Researcher: How does a binder grip a helical surface where greasy side chains lie among charges of both signs? It has to cover the former without stranding the latter. Our target is Avd, a diversity-generating retroelement protein from Aliarcobacter, and our binder is a nanobody, numbered sequentially along its chain.

Target sequence: MENRYFLIEKKIKDLISYINIYSKHLPKHEKYVLGEKLRRLSYEILELAITVNKKVFKKTDLTQLNIKHEILRQLVEVSYDLGYVDKVQRYHHLSLLIDELGKMIGSWIKKLPKSGEN

Starting nanobody: EVQLVESGGGTVQPGGSLRLSCEVSGTGFSIFTMGWDRQAPGKQRELVATISSSDTTRYADSVKGRFAISRDKDKNTVYLEMNNLKPEDTAVYYCDVLVRYYPSGSIDLSWGQGTQVTVSS

Computed backbone of the complex, before any changes:
């Protein structure tokens, strides 16, 4: 028996930890705007993952989790495209963690029963 | 403290292959991710490839299909297999890691001294 949720929870908490550090390296004016948005979004991702795990009917909240994950990816890319990152490796390692979580969310979605298959 | 030692660089002809290795050693940390970046003369440092503890990977578009990143978690070693090398791949290649130190909890990006790869006819 596989505990997919435990692995996802761990990866989300690792992501939260690194986003906190990533945000500290943003320009001063963005620490409290973009940095705060990234941190808040990462916390919302954890909340949604917990909600999906606790609910019988998971599709709506798992869809929201997937949406929040994509918003996170896009905002991190914006921080890189706008030149806010002092070391390009910080962005690339964060992008890797985001990709890793995305694969896990996608696998979780694929395990849901398809609607209308009867 | 994290210590990184790259090896495997050298000179090859176009179309040739090289395998880079990076051994990560020390105590009091856990590894989040490992990777390779490179810097050619007069250019900015750029991504080559990264790999996570669950073997999720990212590659620069310029190396996709030619380079492969892998790791040996028993040895804390990351590898870069470089195939079909081109003159534009000439650069110093750096191993880098993202780690969390204990007990402080501080997070730091570290990289090694680099290894030269030269592709010339």
């Amino acid at each position: 028996m596989e505990n997919r949720y435990f692995l996802i929870e761990k990866k989300i908490k690792d992501l939260i930890s690194y986003i906190n550090i990533y945000s500290k390296h943003l320009p001063k004016h963005e620490k409290y705007v973009l940095g705060e948005k990234l941190r808040r979004l990462s916390y919302e991702i954890l909340e949604l993952a917990i909600t999906v795990n606790k609910k019988v009917f998971k599709k709506t909240d798992l869809t929201q989790l997937n949406i929040k994950h994509e918003i996170l990816r896009q905002l991190v890319e914006v921080s890189y495209d706008l030149g806010y990152v002092d070391k390009v490796q910080r962005y690339h390692h964060l992008s890797l963690l985001i990709d890793e979580l995305g694969k896990m969310i996608g696998s979780w979605i694929k395990k849901l029963p398809k609607s209308g298959e009867n | 403290e994290v210590q990184l030692v790259e090896s495997g660089g050298g000179t090859v002809q176009p179309g040739g292959s090289l395998r880079l290795s990076c051994e990560v050693s020390g105590t009091g940390f856990s590894i989040f991710t490992m990777g390779w970046d490179r810097q050619a003369p007069g250019k900015q440092r750029e991504l080559v490839a990264t790999i996570s503890s669950s073997d999720t990977t990212r590659y620069a578009d310029s190396v996709k299909g030619r380079f492969a990143i892998s790791r040996d978690k028993d040895k804390n070693t990351v590898y870069l297999e470089m195939n079909n090398l081109k003159p534009e791949d000439t650069a110093v290649y750096y191993c880098d890691v993202l780690v969390r130190y204990y007990p402080s909890g501080s997070i730091d990006l570290s990289w090694g001294q680099g290894t030269q790869v030269t592709v010339s006819s």

Modeller: All the structures and binding changes here are predictions, not measurements. Each mutant is compared with the working design, the best so far, beginning with that nanobody.

Researcher: Does G35N, in CDR1, strengthen the nanobody's hold on the target?

Modeller: No, predicted binding gets far weaker. Gly35 only grazes the target's His93, and with asparagine there the complex has no reliable pose. That leaves no new contacts to explain the loss. We keep glycine.

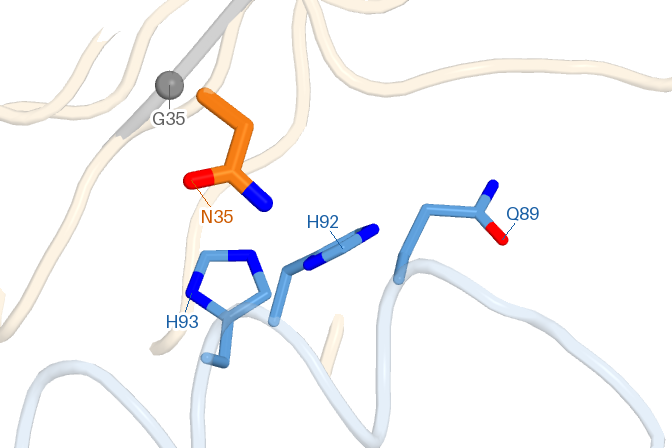
G35N near Gln89, His92 and His93, with the old residue gray, the new one orange and the target's residues blue. In every panel, a dashed line is a polar contact in that particular model; only those that persist from model to model count as bonds in the text.

Researcher: Should T56P, in CDR2, be avoided?

Modeller: Yes, predicted binding drops. Thr56 rests against the target's Leu96 and Glu100, while proline keeps only Glu100. Uncovering the leucine probably costs more than the binder recovers through new contacts from Arg58 and Leu109. Threonine stays.

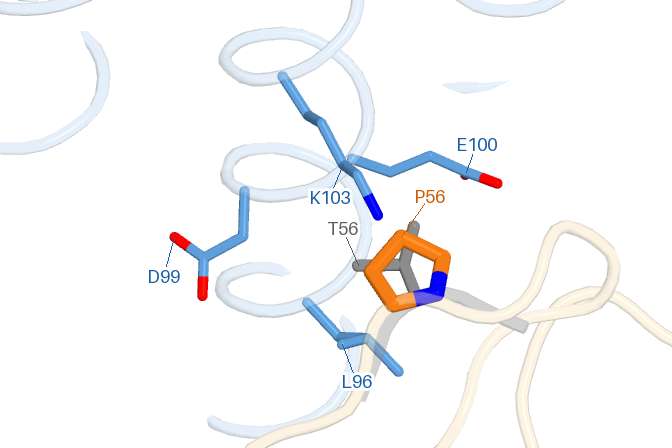
T56P beside the target's Leu96, Asp99, Glu100 and Lys103.

Researcher: Claim: the CDR2 mutant S54N and the working design bind about equally. True or false?

Modeller: False; the mutant is predicted to bind far worse, so it is dropped. Ser54 hydrogen-bonds to the target's Glu100. Asparagine can donate hydrogen bonds too, but may be too bulky here. With no dependable pose, that remains a guess.

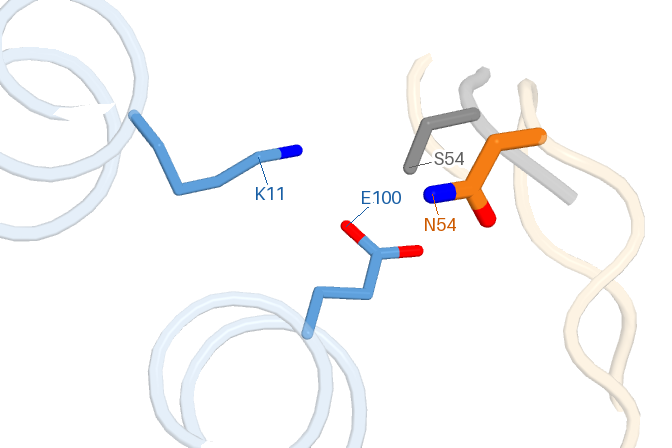
S54N with the target's Lys11 and Glu100.

Researcher: Is a mutant combining T33M in CDR1 with L98Y and R100H in CDR3 worse at binding?

Modeller: Yes, far worse in the prediction, and we discard it. The binder's Thr33 hydrogen-bonds to His93 and packs against Leu96 and Leu97, its Leu98 meets Tyr18 and His93, and its Arg100 hydrogen-bonds to Ser17. The mutant has no trustworthy pose. Larger side chains around His93 might crowd it, but no single swap can be blamed.

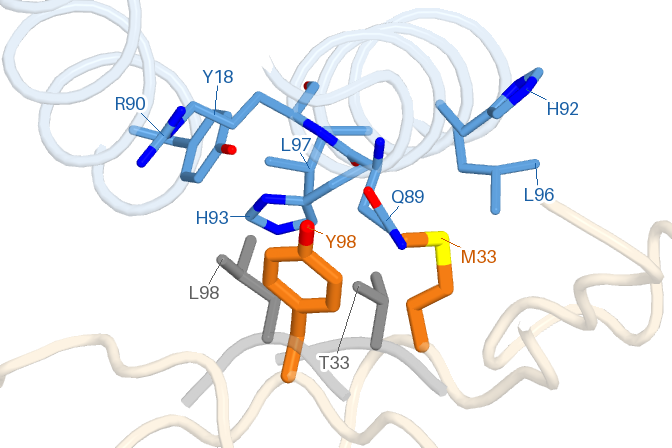
L98Y and T33M among target residues including Tyr18, His93, Leu96 and Leu97.

Researcher: Would T33S, S53D and S106R together, one in each CDR, be a downgrade?

Modeller: No, a large predicted upgrade, and this becomes the working design. Ser33 keeps the hydrogen bond to the target's His93 but gives up the leucine contacts. Asp53 turns serine's hydrogen bond with Lys11 into a salt bridge, though it sits near the like-charged Glu100. Position 106 has no steady contact before or after, and the binder's Leu109 picks up Arg90. The salt bridge is a plausible contributor, but the swaps share the credit.

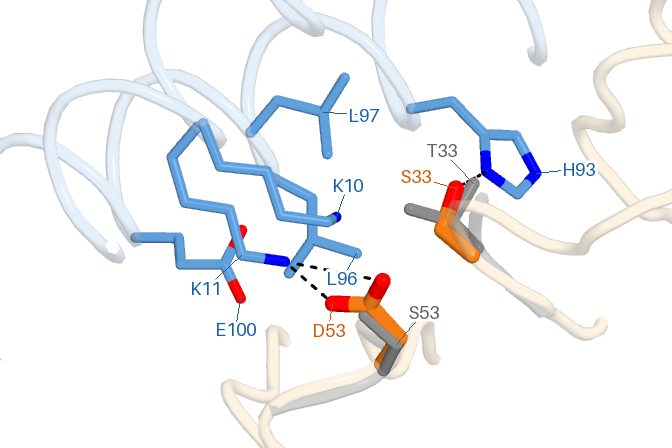
T33S and S53D with target residues including Lys10, Lys11, His93 and Glu100.

Researcher: If T56F were made in CDR2, would binding suffer?

Modeller: No, it is expected to improve, and we carry Phe56 forward. The ring keeps threonine's contacts with the target's Leu96 and Glu100 and extends to Asp99 and Lys103. It probably helps by covering the leucine and the carbon stems of those charged side chains.

Other contacts shift too. The binder's Asp53 adds a salt bridge to Lys10 while nearing Asp14, and Ser54 switches from Glu100 to Lys11. Its Asp37 loses a hydrogen bond to Gln89, and its Arg100 a salt bridge to Asp14.

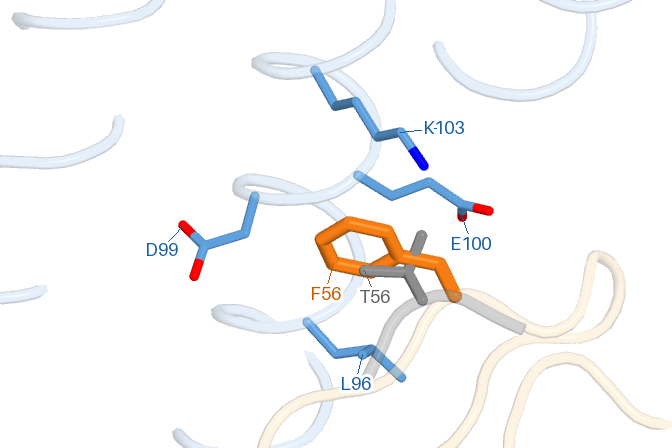
T56F against the target's Leu96, Asp99, Glu100 and Lys103.

Researcher: Does F56S, at that same position, tighten the hold?

Modeller: No, modelled binding gets weaker. Serine touches and hydrogen-bonds to the target's Glu100 but leaves Leu96, Asp99 and Lys103. An exposed hydrogen bond, competing with water, seems a poor trade for the ring's coverage. Phe56 stays.

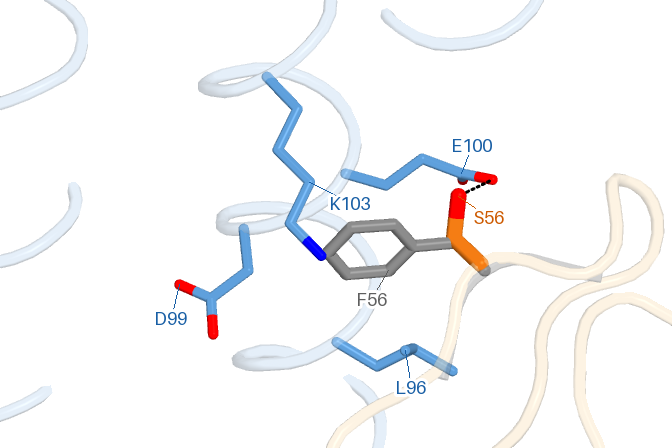
F56S beside the target's Leu96, Asp99, Glu100 and Lys103.

Researcher: Should we avoid G35Q in CDR1?

Modeller: Not necessarily; it is predicted to be neutral, so glycine remains. Glutamine packs against the target's His93, which glycine hardly reaches, while the binder's Leu109 loses Arg90 and His93. Those changes may cancel. Evidently a side chain can fit here, so size alone doesn't explain the result for asparagine, which was in an earlier design.

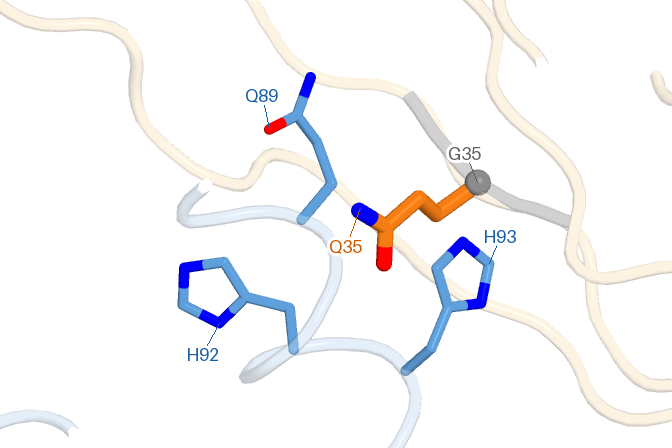
G35Q near the target's Gln89, His92 and His93.

Researcher: Claim: I107L, in CDR3, leaves binding about the same. True or false?

Modeller: False; it is computed to bind worse, and we keep isoleucine. Both isomers lie against the target's Ser17, Tyr18 and Ile21. Elsewhere, the binder's Arg58 loses a hydrogen bond to Ser95, while its Phe32 gains Leu97 and its Arg100 pairs with Asp14. The contacts give no clear reason, though isoleucine's branching may fit better.

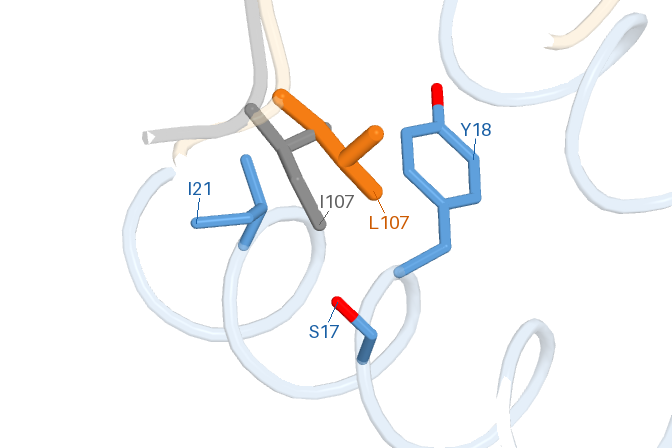
I107L against the target's Ser17, Tyr18 and Ile21.

Researcher: Is a mutant with S33T, F56G and D96F, spanning all three CDRs, a poorer binder?

Modeller: Yes, far poorer by prediction, and it is set aside. No convincing pose emerges. Glycine removes the ring at position 56, and phenylalanine cannot make the side-chain hydrogen bonds open to the binder's Asp96, which bonds to His93 and rests against Gln89. Ser33 also bonds to His93, though threonine did so at the start. We can't apportion the loss.

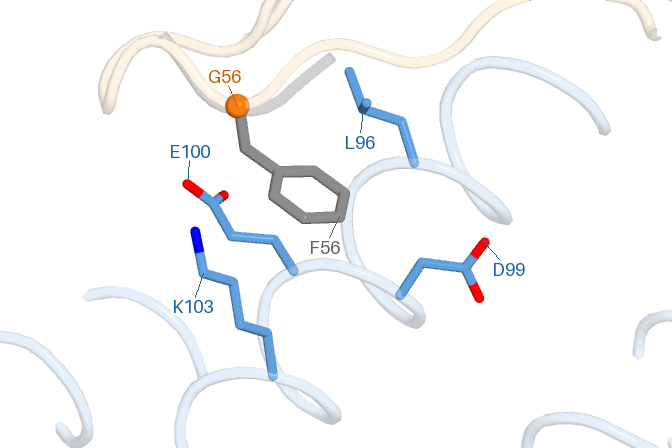
F56G, laid onto the earlier design's pose, with the target's Leu96, Asp99, Glu100 and Lys103.

Researcher: Should T50V, in CDR2, be considered a downgrade?

Modeller: No, it is essentially a lateral move in the prediction. Valine replaces a hydroxyl with a methyl, keeps the contact with the target's Leu96 and adds His93, while the binder's Arg58 stops packing against Ser95. Either small branched residue appears adequate, and Thr50 stays.

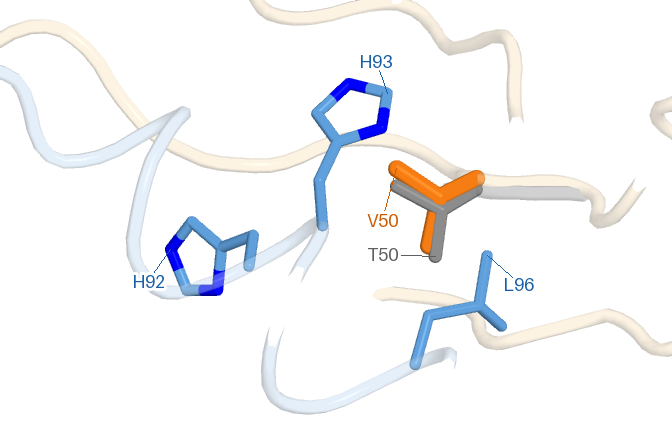
T50V near the target's His92, His93 and Leu96.

Researcher: Would binding suffer with S52D, also in CDR2?

Modeller: Yes, it is expected to, so we keep serine. Ser52 touches the target's Leu96 and hydrogen-bonds to Glu100. Aspartate retains Leu96 and gains a salt bridge to Lys11, but puts a negative charge beside Glu100 in place of that hydrogen bond. Repulsion probably outweighs the new pairing. The binder's Arg58 also loses its bond to Ser95, while Asp37 gains one to His92.

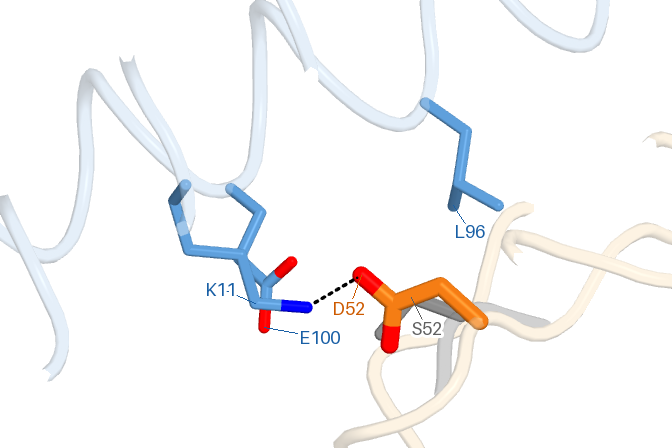
S52D among the target's Lys11, Leu96 and Glu100.

Researcher: Do D53Q and R58A in CDR2, together with I107V in CDR3, strengthen the hold?

Modeller: No, predicted binding weakens, and none is kept. Gln53 gives up the salt bridges to the target's Lys10 and Lys11. Ala58 only brushes Leu96, where arginine lay along Ser95, Leu96 and Asp99, hydrogen-bonding to the first and forming a salt bridge with the last. Val107 keeps Tyr18 and Ile21 but loses Ser17. Any of these losses could contribute.

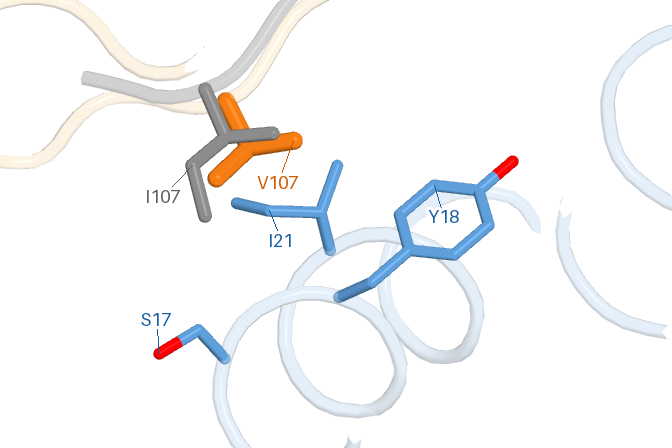
I107V beside the target's Ser17, Tyr18 and Ile21.

Researcher: Is F56A, in CDR2, a swap to avoid?

Modeller: Yes, computed binding drops. Alanine reaches only the target's Glu100, abandoning Leu96, Asp99 and Lys103. Proline, serine and alanine all lose Leu96 and all fare worse, which suggests that covering it matters. The ring stays.

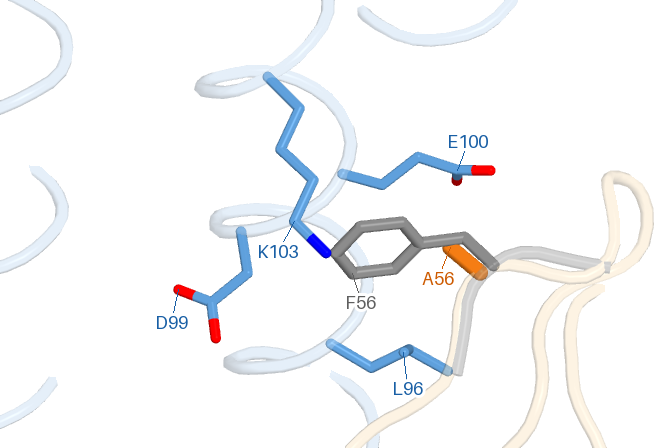
F56A with the target's Leu96, Asp99, Glu100 and Lys103.

Researcher: Claim: the CDR3 mutant R100Q binds about as well as the working design. True or false?

Modeller: True, about equally in the prediction. The binder's Arg100 hydrogen-bonds to the target's Ser17, whereas glutamine makes no lasting contact. That bond apparently adds little. With nothing gained, arginine remains.

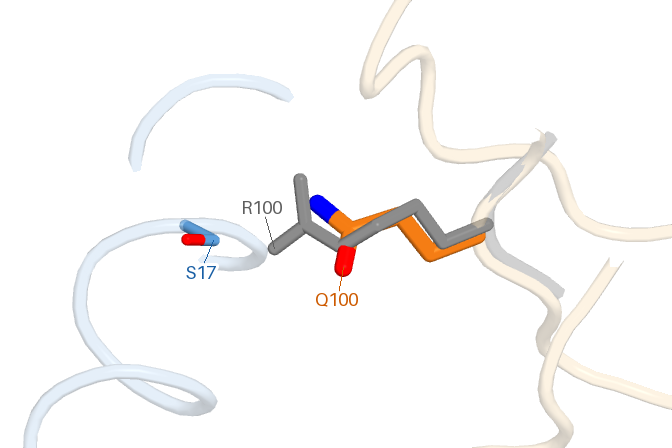
R100Q near the target's Ser17.

Researcher: Is F32M, in CDR1, worse at binding than the working design?

Modeller: No, it is predicted to be better, and it becomes the working design. Phe32 scarcely reaches the target's Asp14, while methionine packs against it, perhaps because a flexible chain settles where a rigid ring cannot. The binder's Arg45 also gains Val88, and its Arg100 forms a salt bridge with Asp14. That bridge appeared with I107L too, so it is no guarantee of improvement.

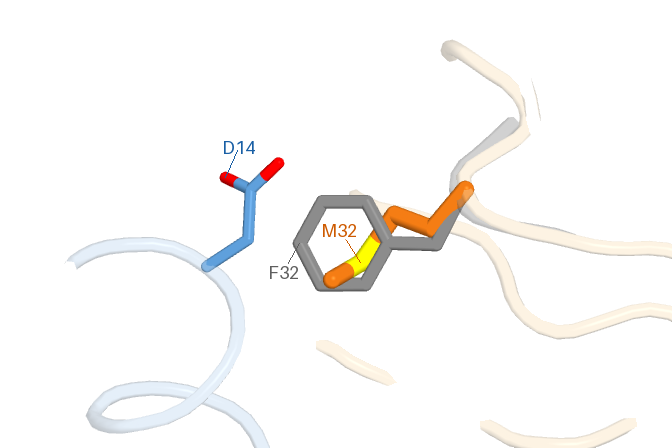
F32M beside the target's Asp14.

Researcher: Would L98W, in CDR3, count as a downgrade?

Modeller: Yes, a predicted downgrade. Tryptophan keeps leucine's contacts with the target's Tyr18 and His93 and adds Gln89 and Arg90. However, the binder's Asp96 loses both Gln89 and its hydrogen bond to His93, and Arg45 loses Val88, although Asp37 regains its bond to Gln89. The big ring seems to gain contacts at its neighbours' expense. Leucine stays.

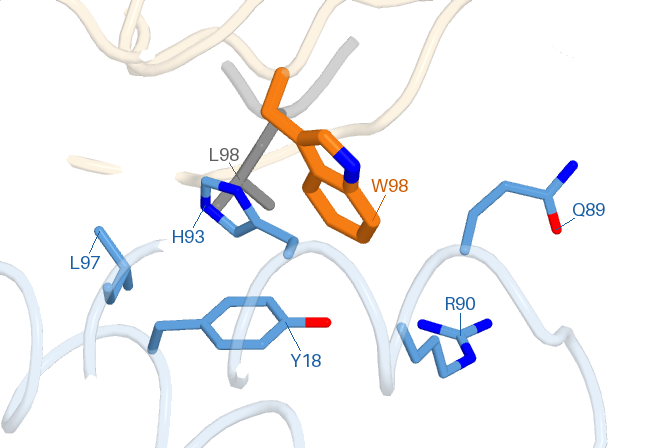
L98W among the target's Tyr18, Gln89, Arg90, His93 and Leu97.

Researcher: If I107F were made in CDR3, would binding suffer?

Modeller: Yes, it is predicted to, and isoleucine stays. Phenylalanine meets the same target residues, Ser17, Tyr18 and Ile21, so the contacts don't explain the drop. Together with the leucine result, it suggests that shape matters here beyond being hydrophobic.

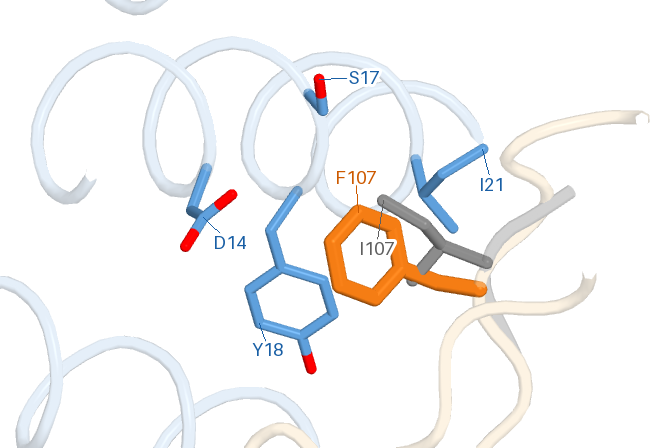
I107F with the target's Asp14, Ser17, Tyr18 and Ile21.

Researcher: Which design comes out best overall?

Modeller: The one carrying F32M, T33S, S53D, T56F and S106R. It is predicted to bind far better than the starting nanobody, and its interface is modelled with confidence.

Final sequence: EVQLVESGGGTVQPGGSLRLSCEVSGTGFSIMSMGWDRQAPGKQRELVATISDSDFTRYADSVKGRFAISRDKDKNTVYLEMNNLKPEDTAVYYCDVLVRYYPSGRIDLSWGQGTQVTVSS

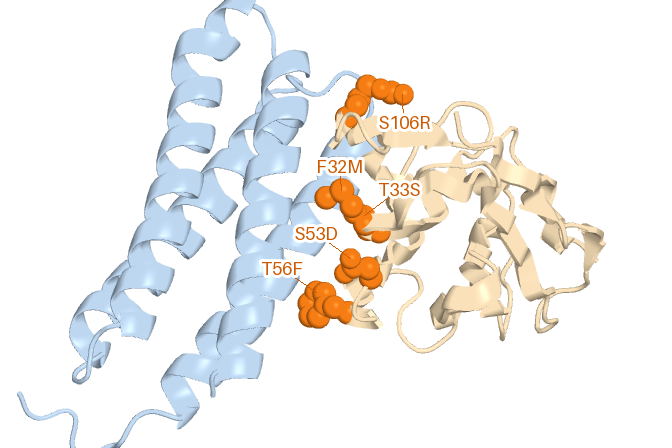
The final complex, with the target pale blue, the binder pale orange and the side chains that differ from the start as orange spheres.

Researcher: So what does this target want from a binder?

Modeller: The predictions favor well-fitted nonpolar cover. That means an aromatic ring at binder position 56 over the target's Leu96 and its charged neighbours, isoleucine at 107 against Tyr18 and Ile21, leucine at 98 between Tyr18 and His93, and flexible methionine at 32 against Asp14.

Around these, the favored design places Ser33 and Asp96 to hydrogen-bond with the target's His93, and small serines at 52 and 54 for Glu100 and Lys11. Its Asp53 pairs with Lys10 and Lys11, and its Arg58 with Asp99. The evidence for 33, 53, 58 and 96 comes from combined swaps, so their individual worth is less certain.

The predictions argue against small residues or proline at 56, an acid at 52 facing Glu100, asparagine at 35 or 54, tryptophan at 98, and leucine or phenylalanine at 107. Extra contacts appear to pay only when they suit the local shape and charge.